Researcher: The site on YhjQ, a cysteine-rich protein from an unclassified Variovorax, is a mostly helical surface where acidic and basic side chains lie close together among a few nonpolar ones. A charge that suits one residue may repel its neighbour, so how does a nanobody fit it?

The target sequence is: MQDAIKACLDCHSMCLRMAMGYCLERGGRHVEQKHLRLMLNCAELCQTSANFMLSDSPLHGRVCLICAEACEACAKSCEQVGDMRECVEECQRCAKSCRTMT

The starting nanobody is: QVQLQESGGGLVQAGGSLRLSCAVSGITFSKIWAYWYRQAPGKQRELVAIIDRDGDPAYADSAKGRFTISRDNTKNTVYLQMDNLKPEDTAVYYCNARDGYDDYWGQGTQVTVSS

Modeller: All structures here are computed, and every effect on binding is a judgement drawn from a model's rating of the predicted interface, with nothing measured. Numbering runs sequentially along each chain, without an antibody scheme.

At the start, the binder's Trp33 lies against target Glu72, Gln92, Ala95 and Lys96. Binder Leu47, Ile50 and Ala58 together cover target Lys96, Arg99 and Thr100, while CDR3 reaches target Leu38, Glu72, Ala73 and Lys76. Each round mutates the best design so far, the incumbent.

Researcher: What do Asp99Tyr and Asp102Ser in CDR3 do?

Modeller: Together they are predicted to be very harmful. Asp99 forms a salt bridge with target Lys76, which Asp102 only grazes, and the variant has no reliable pose. Removing both acids near that lysine may matter, as may tyrosine's bulk, but the effects cannot be separated.

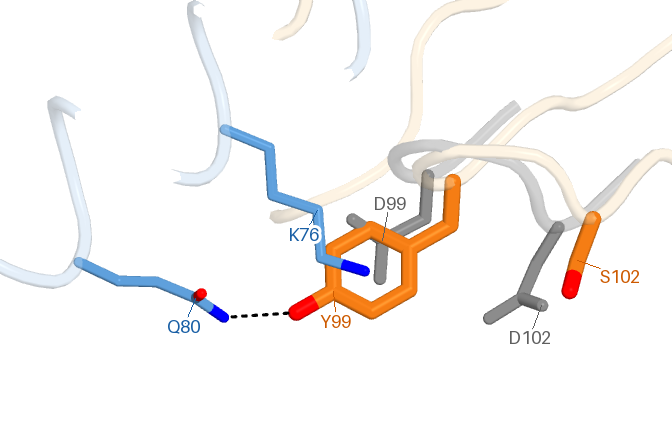
Asp99Tyr and Asp102Ser near target Lys76 and Gln80, with old side chains gray, new ones orange and target residues blue. The close-ups each come from a single predicted structure, whose polar contacts are dashed; the description keeps to bonds found in a majority of the models.

Researcher: And Asp99Asn with Tyr101Phe, in the same loop?

Modeller: This pair is predicted to be helpful, and both enter the incumbent. Asn99 stays against target Lys76, exchanging the salt bridge for a hydrogen bond. Phe101 rests on target Leu38 and Ala73, as tyrosine does. A ring without a hydroxyl may suit that nonpolar patch better, though neither mutation can be credited alone.

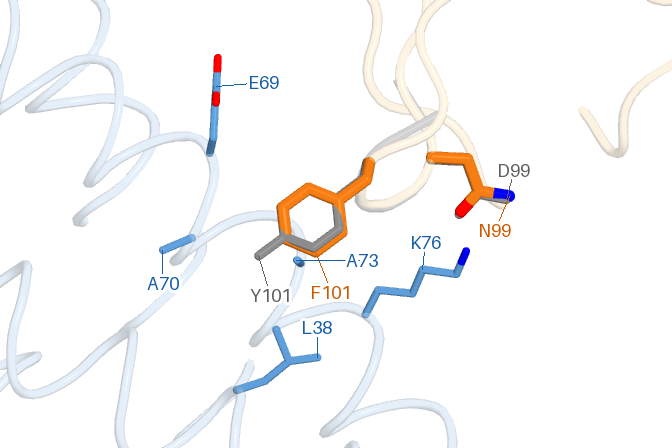
Tyr101Phe and Asp99Asn with target Leu38, Glu69, Ala70, Ala73 and Lys76.

Researcher: What about Ala58Trp in CDR2 with Asn99Tyr?

Modeller: The combination is predicted to be strongly harmful. Ala58 sits against target Lys96 and Asn99 hydrogen-bonds to target Lys76, but the variant cannot be placed with confidence. Either large ring could crowd its site.

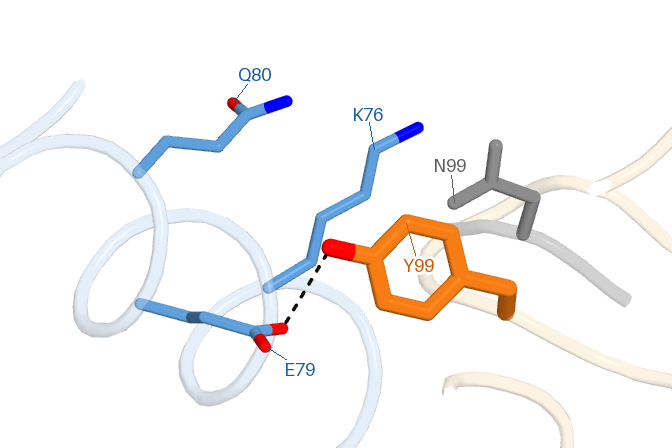
Asn99Tyr with target Lys76, Glu79 and Gln80.

Researcher: How does Asp56Asn in CDR2 fare?

Modeller: It is predicted to be very harmful. Asp56 has a backbone hydrogen bond with target Lys96, and no dependable pose emerges with asparagine. That bond alone does not explain the result, since asparagine could make it too. Perhaps the negative charge near the lysine matters.

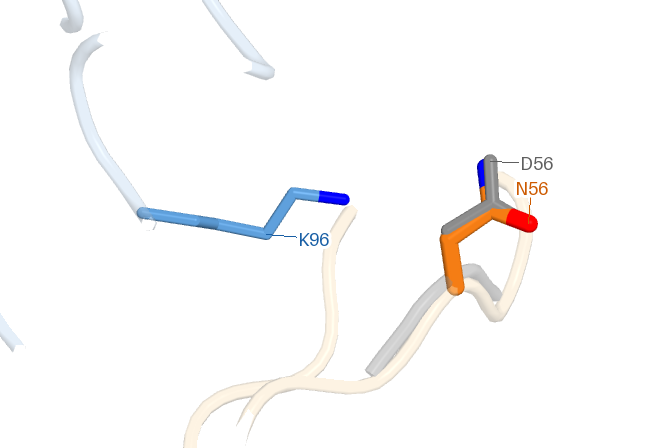
Asp56Asn laid onto the earlier design's pose, beside target Lys96.

Researcher: What happens with Phe101Met?

Modeller: A markedly harmful effect is predicted. Methionine keeps the contact with target Ala73 but loses Leu38. The hydrogen bonds from binder Asp54 to target Gln92 and binder Asn99 to target Lys76 also disappear, suggesting that the rigid ring helps seat the wider interface.

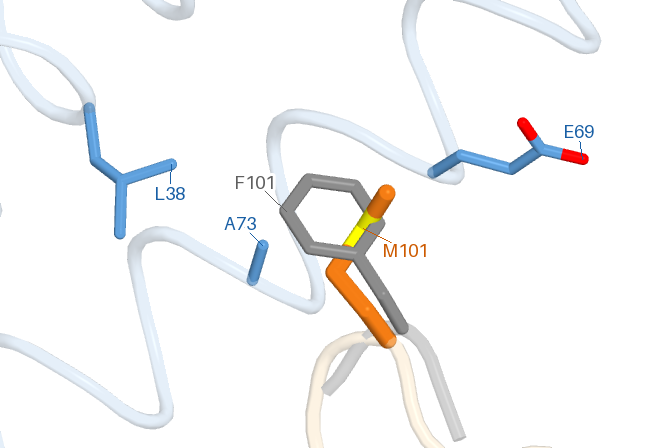
Phe101Met with target Leu38, Glu69 and Ala73.

Researcher: And Lys31Glu in CDR1?

Modeller: That mutation is predicted to be helpful and is carried forward. Neither residue touches the target consistently, and binder Asp52 loses its packing against target Lys96, so the contacts do not explain the gain. A longer-range effect of the charge reversal is possible.

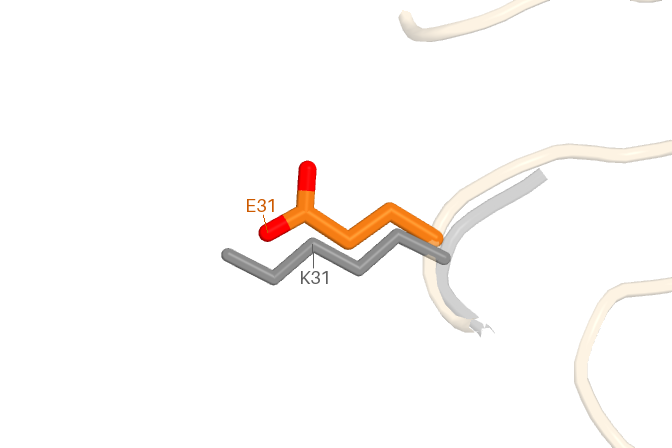
Lys31Glu, with no target residue close enough to draw.

Researcher: What does Tyr35Gln in CDR1 do?

Modeller: It is predicted to be harmful. Tyr35 hydrogen-bonds to target Glu72 and lies against target Arg99, whereas the shorter glutamine only brushes Arg99. Binder Asp52 regains its packing with target Lys96 and binder Arg53 gains a salt bridge to target Glu79, apparently without making up the loss.

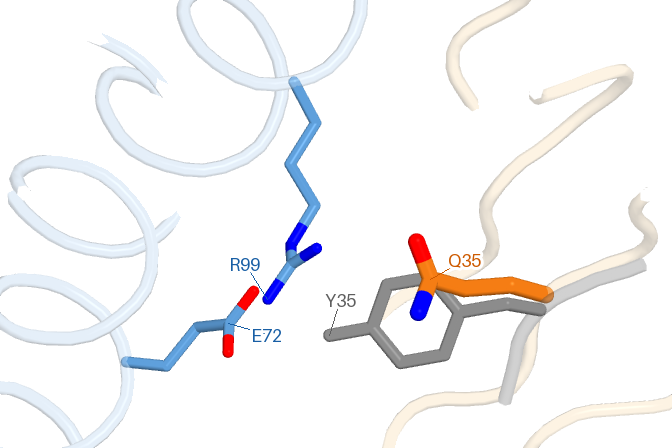
Tyr35Gln with target Glu72 and Arg99.

Researcher: How about Arg98Trp in CDR3?

Modeller: Tryptophan there is predicted to be severely harmful. Arg98 forms a salt bridge with target Glu72, despite lying near the like charge of target Arg99. The variant's pose is uncertain. Losing the bridge or adding a broad ring probably outweighs any relief from repulsion.

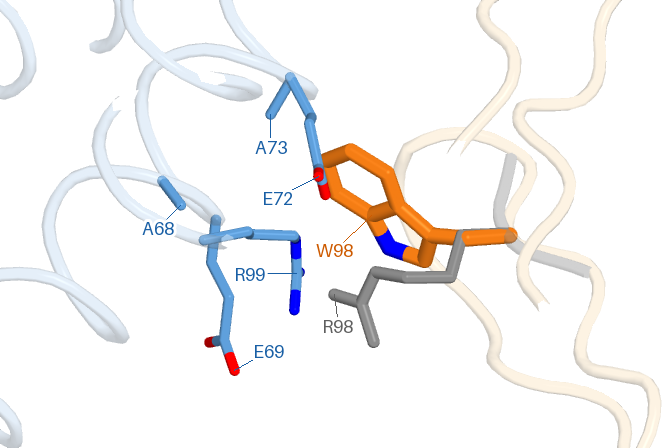
Arg98Trp laid onto the earlier pose, with target Ala68, Glu69, Glu72, Ala73 and Arg99.

Researcher: And Gly100Tyr, also in CDR3?

Modeller: This is predicted to be very harmful. Gly100 skims target Ala73 and Lys76, and tyrosine leaves no convincing placement. There may be too little room beside the helix, or the loop may need glycine's backbone freedom.

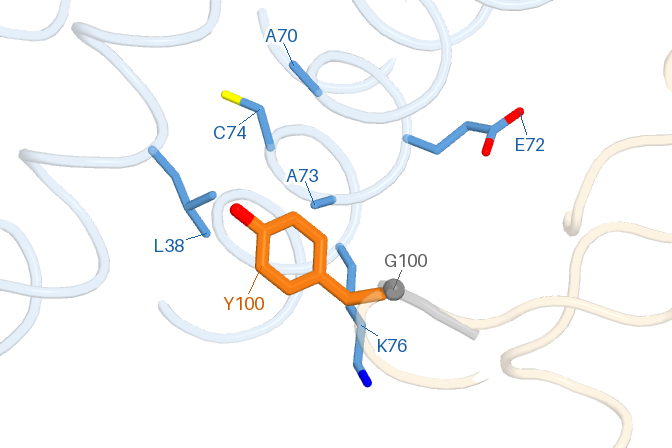
Gly100Tyr laid onto the earlier pose, with target residues including Leu38, Glu72, Ala73 and Lys76.

Researcher: What comes of Phe101Gly?

Modeller: The predicted effect is strongly harmful. Glycine has no side chain to replace the ring on target Leu38 and Ala73, and the modelled complex becomes unreliable. Covering this patch appears to be important.

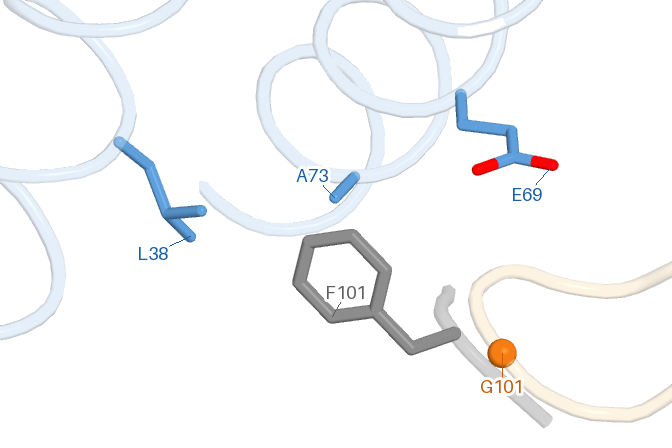
Phe101Gly with target Leu38, Glu69 and Ala73.

Researcher: And Phe101Val?

Modeller: Valine is also predicted to be very harmful, with no trustworthy pose. It is nonpolar, but probably too short to span target Leu38 and Ala73 as phenylalanine does. Together with methionine and glycine, it suggests that the ring's size and shape matter beyond hydrophobicity.

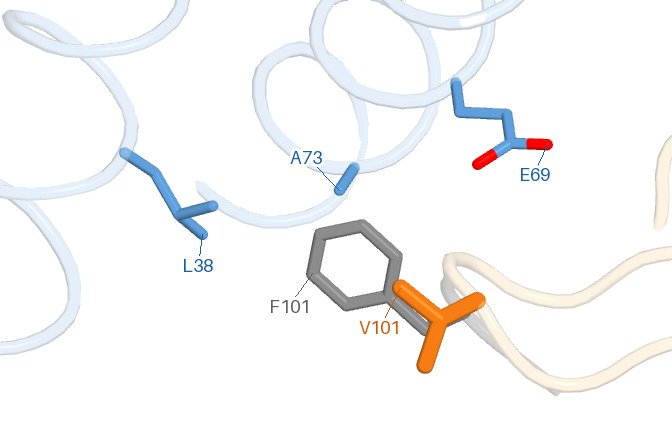
Phe101Val laid onto the earlier pose, with target Leu38, Glu69 and Ala73.

Researcher: What does the round with Arg53Thr in CDR2 show?

Modeller: Threonine is predicted to be helpful and joins the incumbent. Arginine rests against target Glu79, while threonine hydrogen-bonds to both Glu79 and Gln92. Binder Asp54 also gains a salt bridge to target Arg85, although it now lies near the like charge of Glu79. A short hydroxyl side chain may let the loop settle into this polar network.

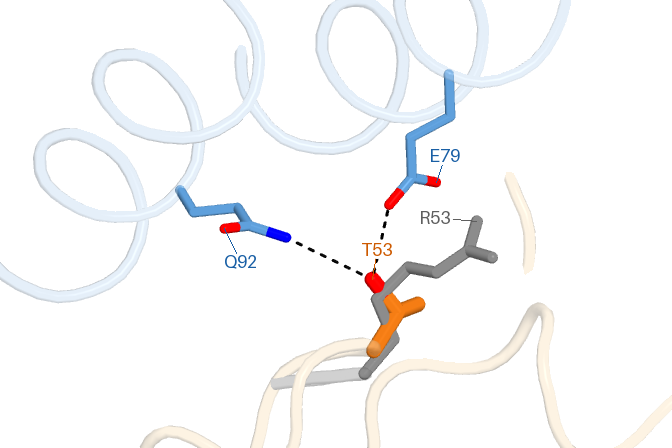
Arg53Thr with target Glu79 and Gln92.

Researcher: How does Tyr59Lys in CDR2 fare?

Modeller: It is predicted to be severely harmful. Tyr59 has only a glancing contact with target Thr100, yet the lysine variant cannot be confidently positioned. So slight a contact does not explain this; the ring may support the nanobody's own structure.

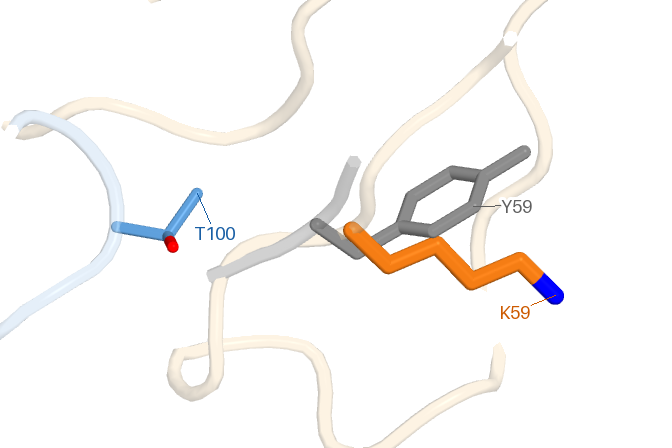
Tyr59Lys laid onto the earlier pose, beside target Thr100.

Researcher: What about Thr53Val with Gly100Ser?

Modeller: Jointly they are predicted to be very harmful, and the pose is unresolved. Valine lacks the hydroxyl that threonine can offer target Glu79 and Gln92, while serine adds a side chain where glycine just reaches target Ala73 and Lys76. Either could be responsible.

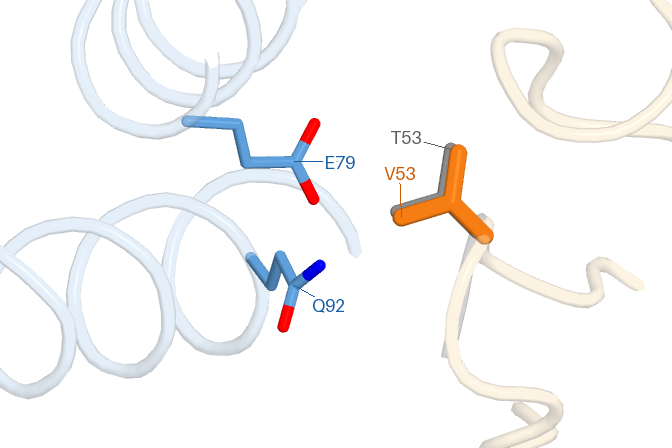
Thr53Val laid onto the earlier pose, with target Glu79 and Gln92.

Researcher: And Tyr35Glu?

Modeller: Glutamate is predicted to be strongly harmful. It forms a salt bridge with target Arg99, but replaces tyrosine's hydrogen bond to target Glu72 with a nearby like charge. Binder Arg98 shifts its packing from target Glu69 to Arg99, and binder Asp54 loses its hydrogen bond to target Gln92. Satisfying one of two neighbouring charges seems to cost more than it gains.

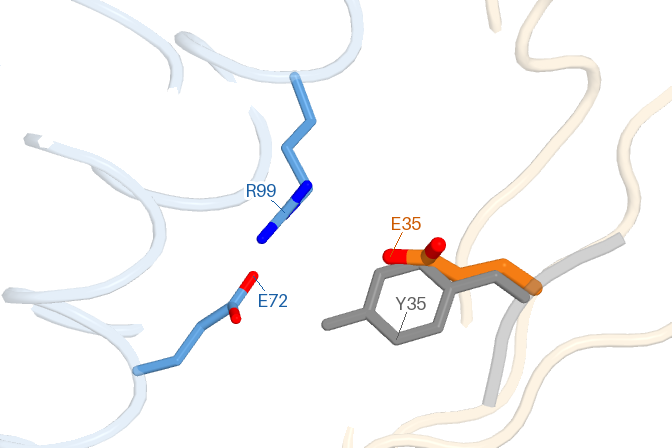
Tyr35Glu with target Glu72 and Arg99.

Researcher: What do Tyr59Arg and Asn99Tyr do together?

Modeller: They are predicted to be very harmful. The incumbent's light touch on target Thr100 and hydrogen bond to target Lys76 give way to an uncertain pose. Every variant containing Tyr99 fares badly, but each carries another mutation, so its own effect is unknown.

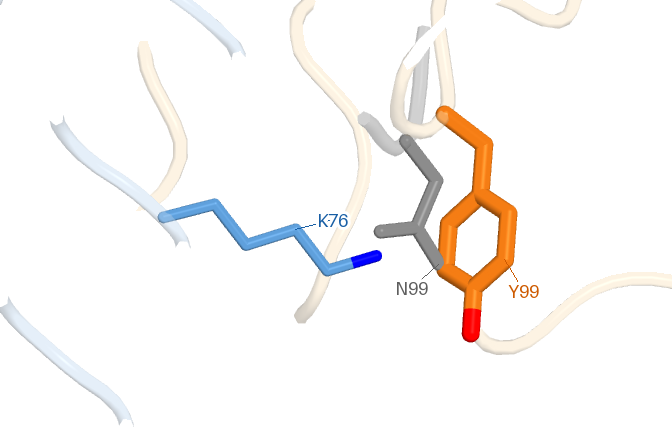
Asn99Tyr beside target Lys76.

Researcher: And Tyr35Arg?

Modeller: Arginine is predicted to be severely harmful. Tyrosine engages target Glu72 and Arg99, while this variant has no reliable placement. Arginine might attract the first but repel the second. With glutamine and glutamate also worse, the position seems to favor a neutral ring that can hydrogen-bond.

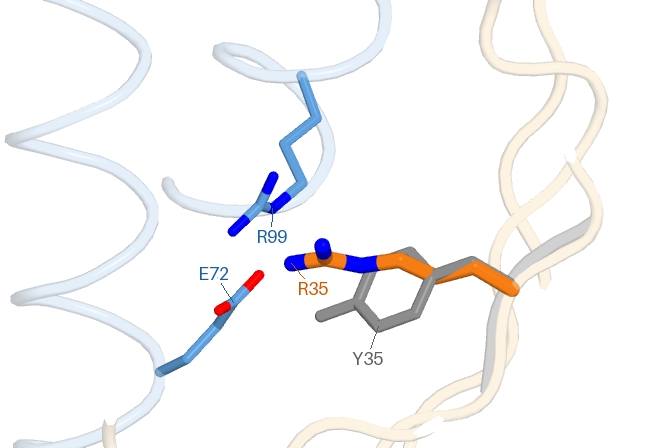
Tyr35Arg laid onto the earlier pose, with target Glu72 and Arg99.

Researcher: Which design is best overall?

Modeller: The one carrying Lys31Glu, Arg53Thr, Asp99Asn and Tyr101Phe. It is predicted to be far better than the start, and its interface is modelled with confidence.

Its sequence is: QVQLQESGGGLVQAGGSLRLSCAVSGITFSEIWAYWYRQAPGKQRELVAIIDTDGDPAYADSAKGRFTISRDNTKNTVYLQMDNLKPEDTAVYYCNARNGFDDYWGQGTQVTVSS

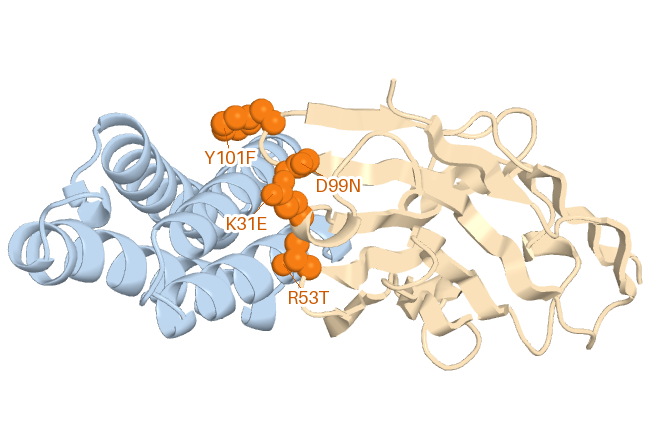
The whole final complex, with the target pale blue, the binder pale orange and side chains that differ from the start as orange spheres.

Researcher: So what does this target want from a binder?

Modeller: The predictions favor aromatic rings at two positions: binder Phe101 across target Leu38 and Ala73, and binder Tyr35 between target Glu72 and Arg99. Binder Trp33, Leu47, Ile50 and Ala58 supply further packing, and Asp52 pairs with target Lys96, though none of these is tested alone.

Among polar residues, they favor binder Arg98 opposite target Glu72 and an acid at position 56 near target Lys96. A short hydroxyl side chain at 53 suits target Glu79 and Gln92, with binder Asp54 reaching target Arg85. Binder Asn99 fits target Lys76, though its benefit is seen only alongside Phe101, and Glu31 is preferred without a steady contact.

They argue against putting either charge at binder position 35, removing the ring at 35, 59 or 101, and introducing large aromatics at 98 or 100, and possibly 99. Where the target's opposite charges sit side by side, a neutral group that engages both is expected to serve well.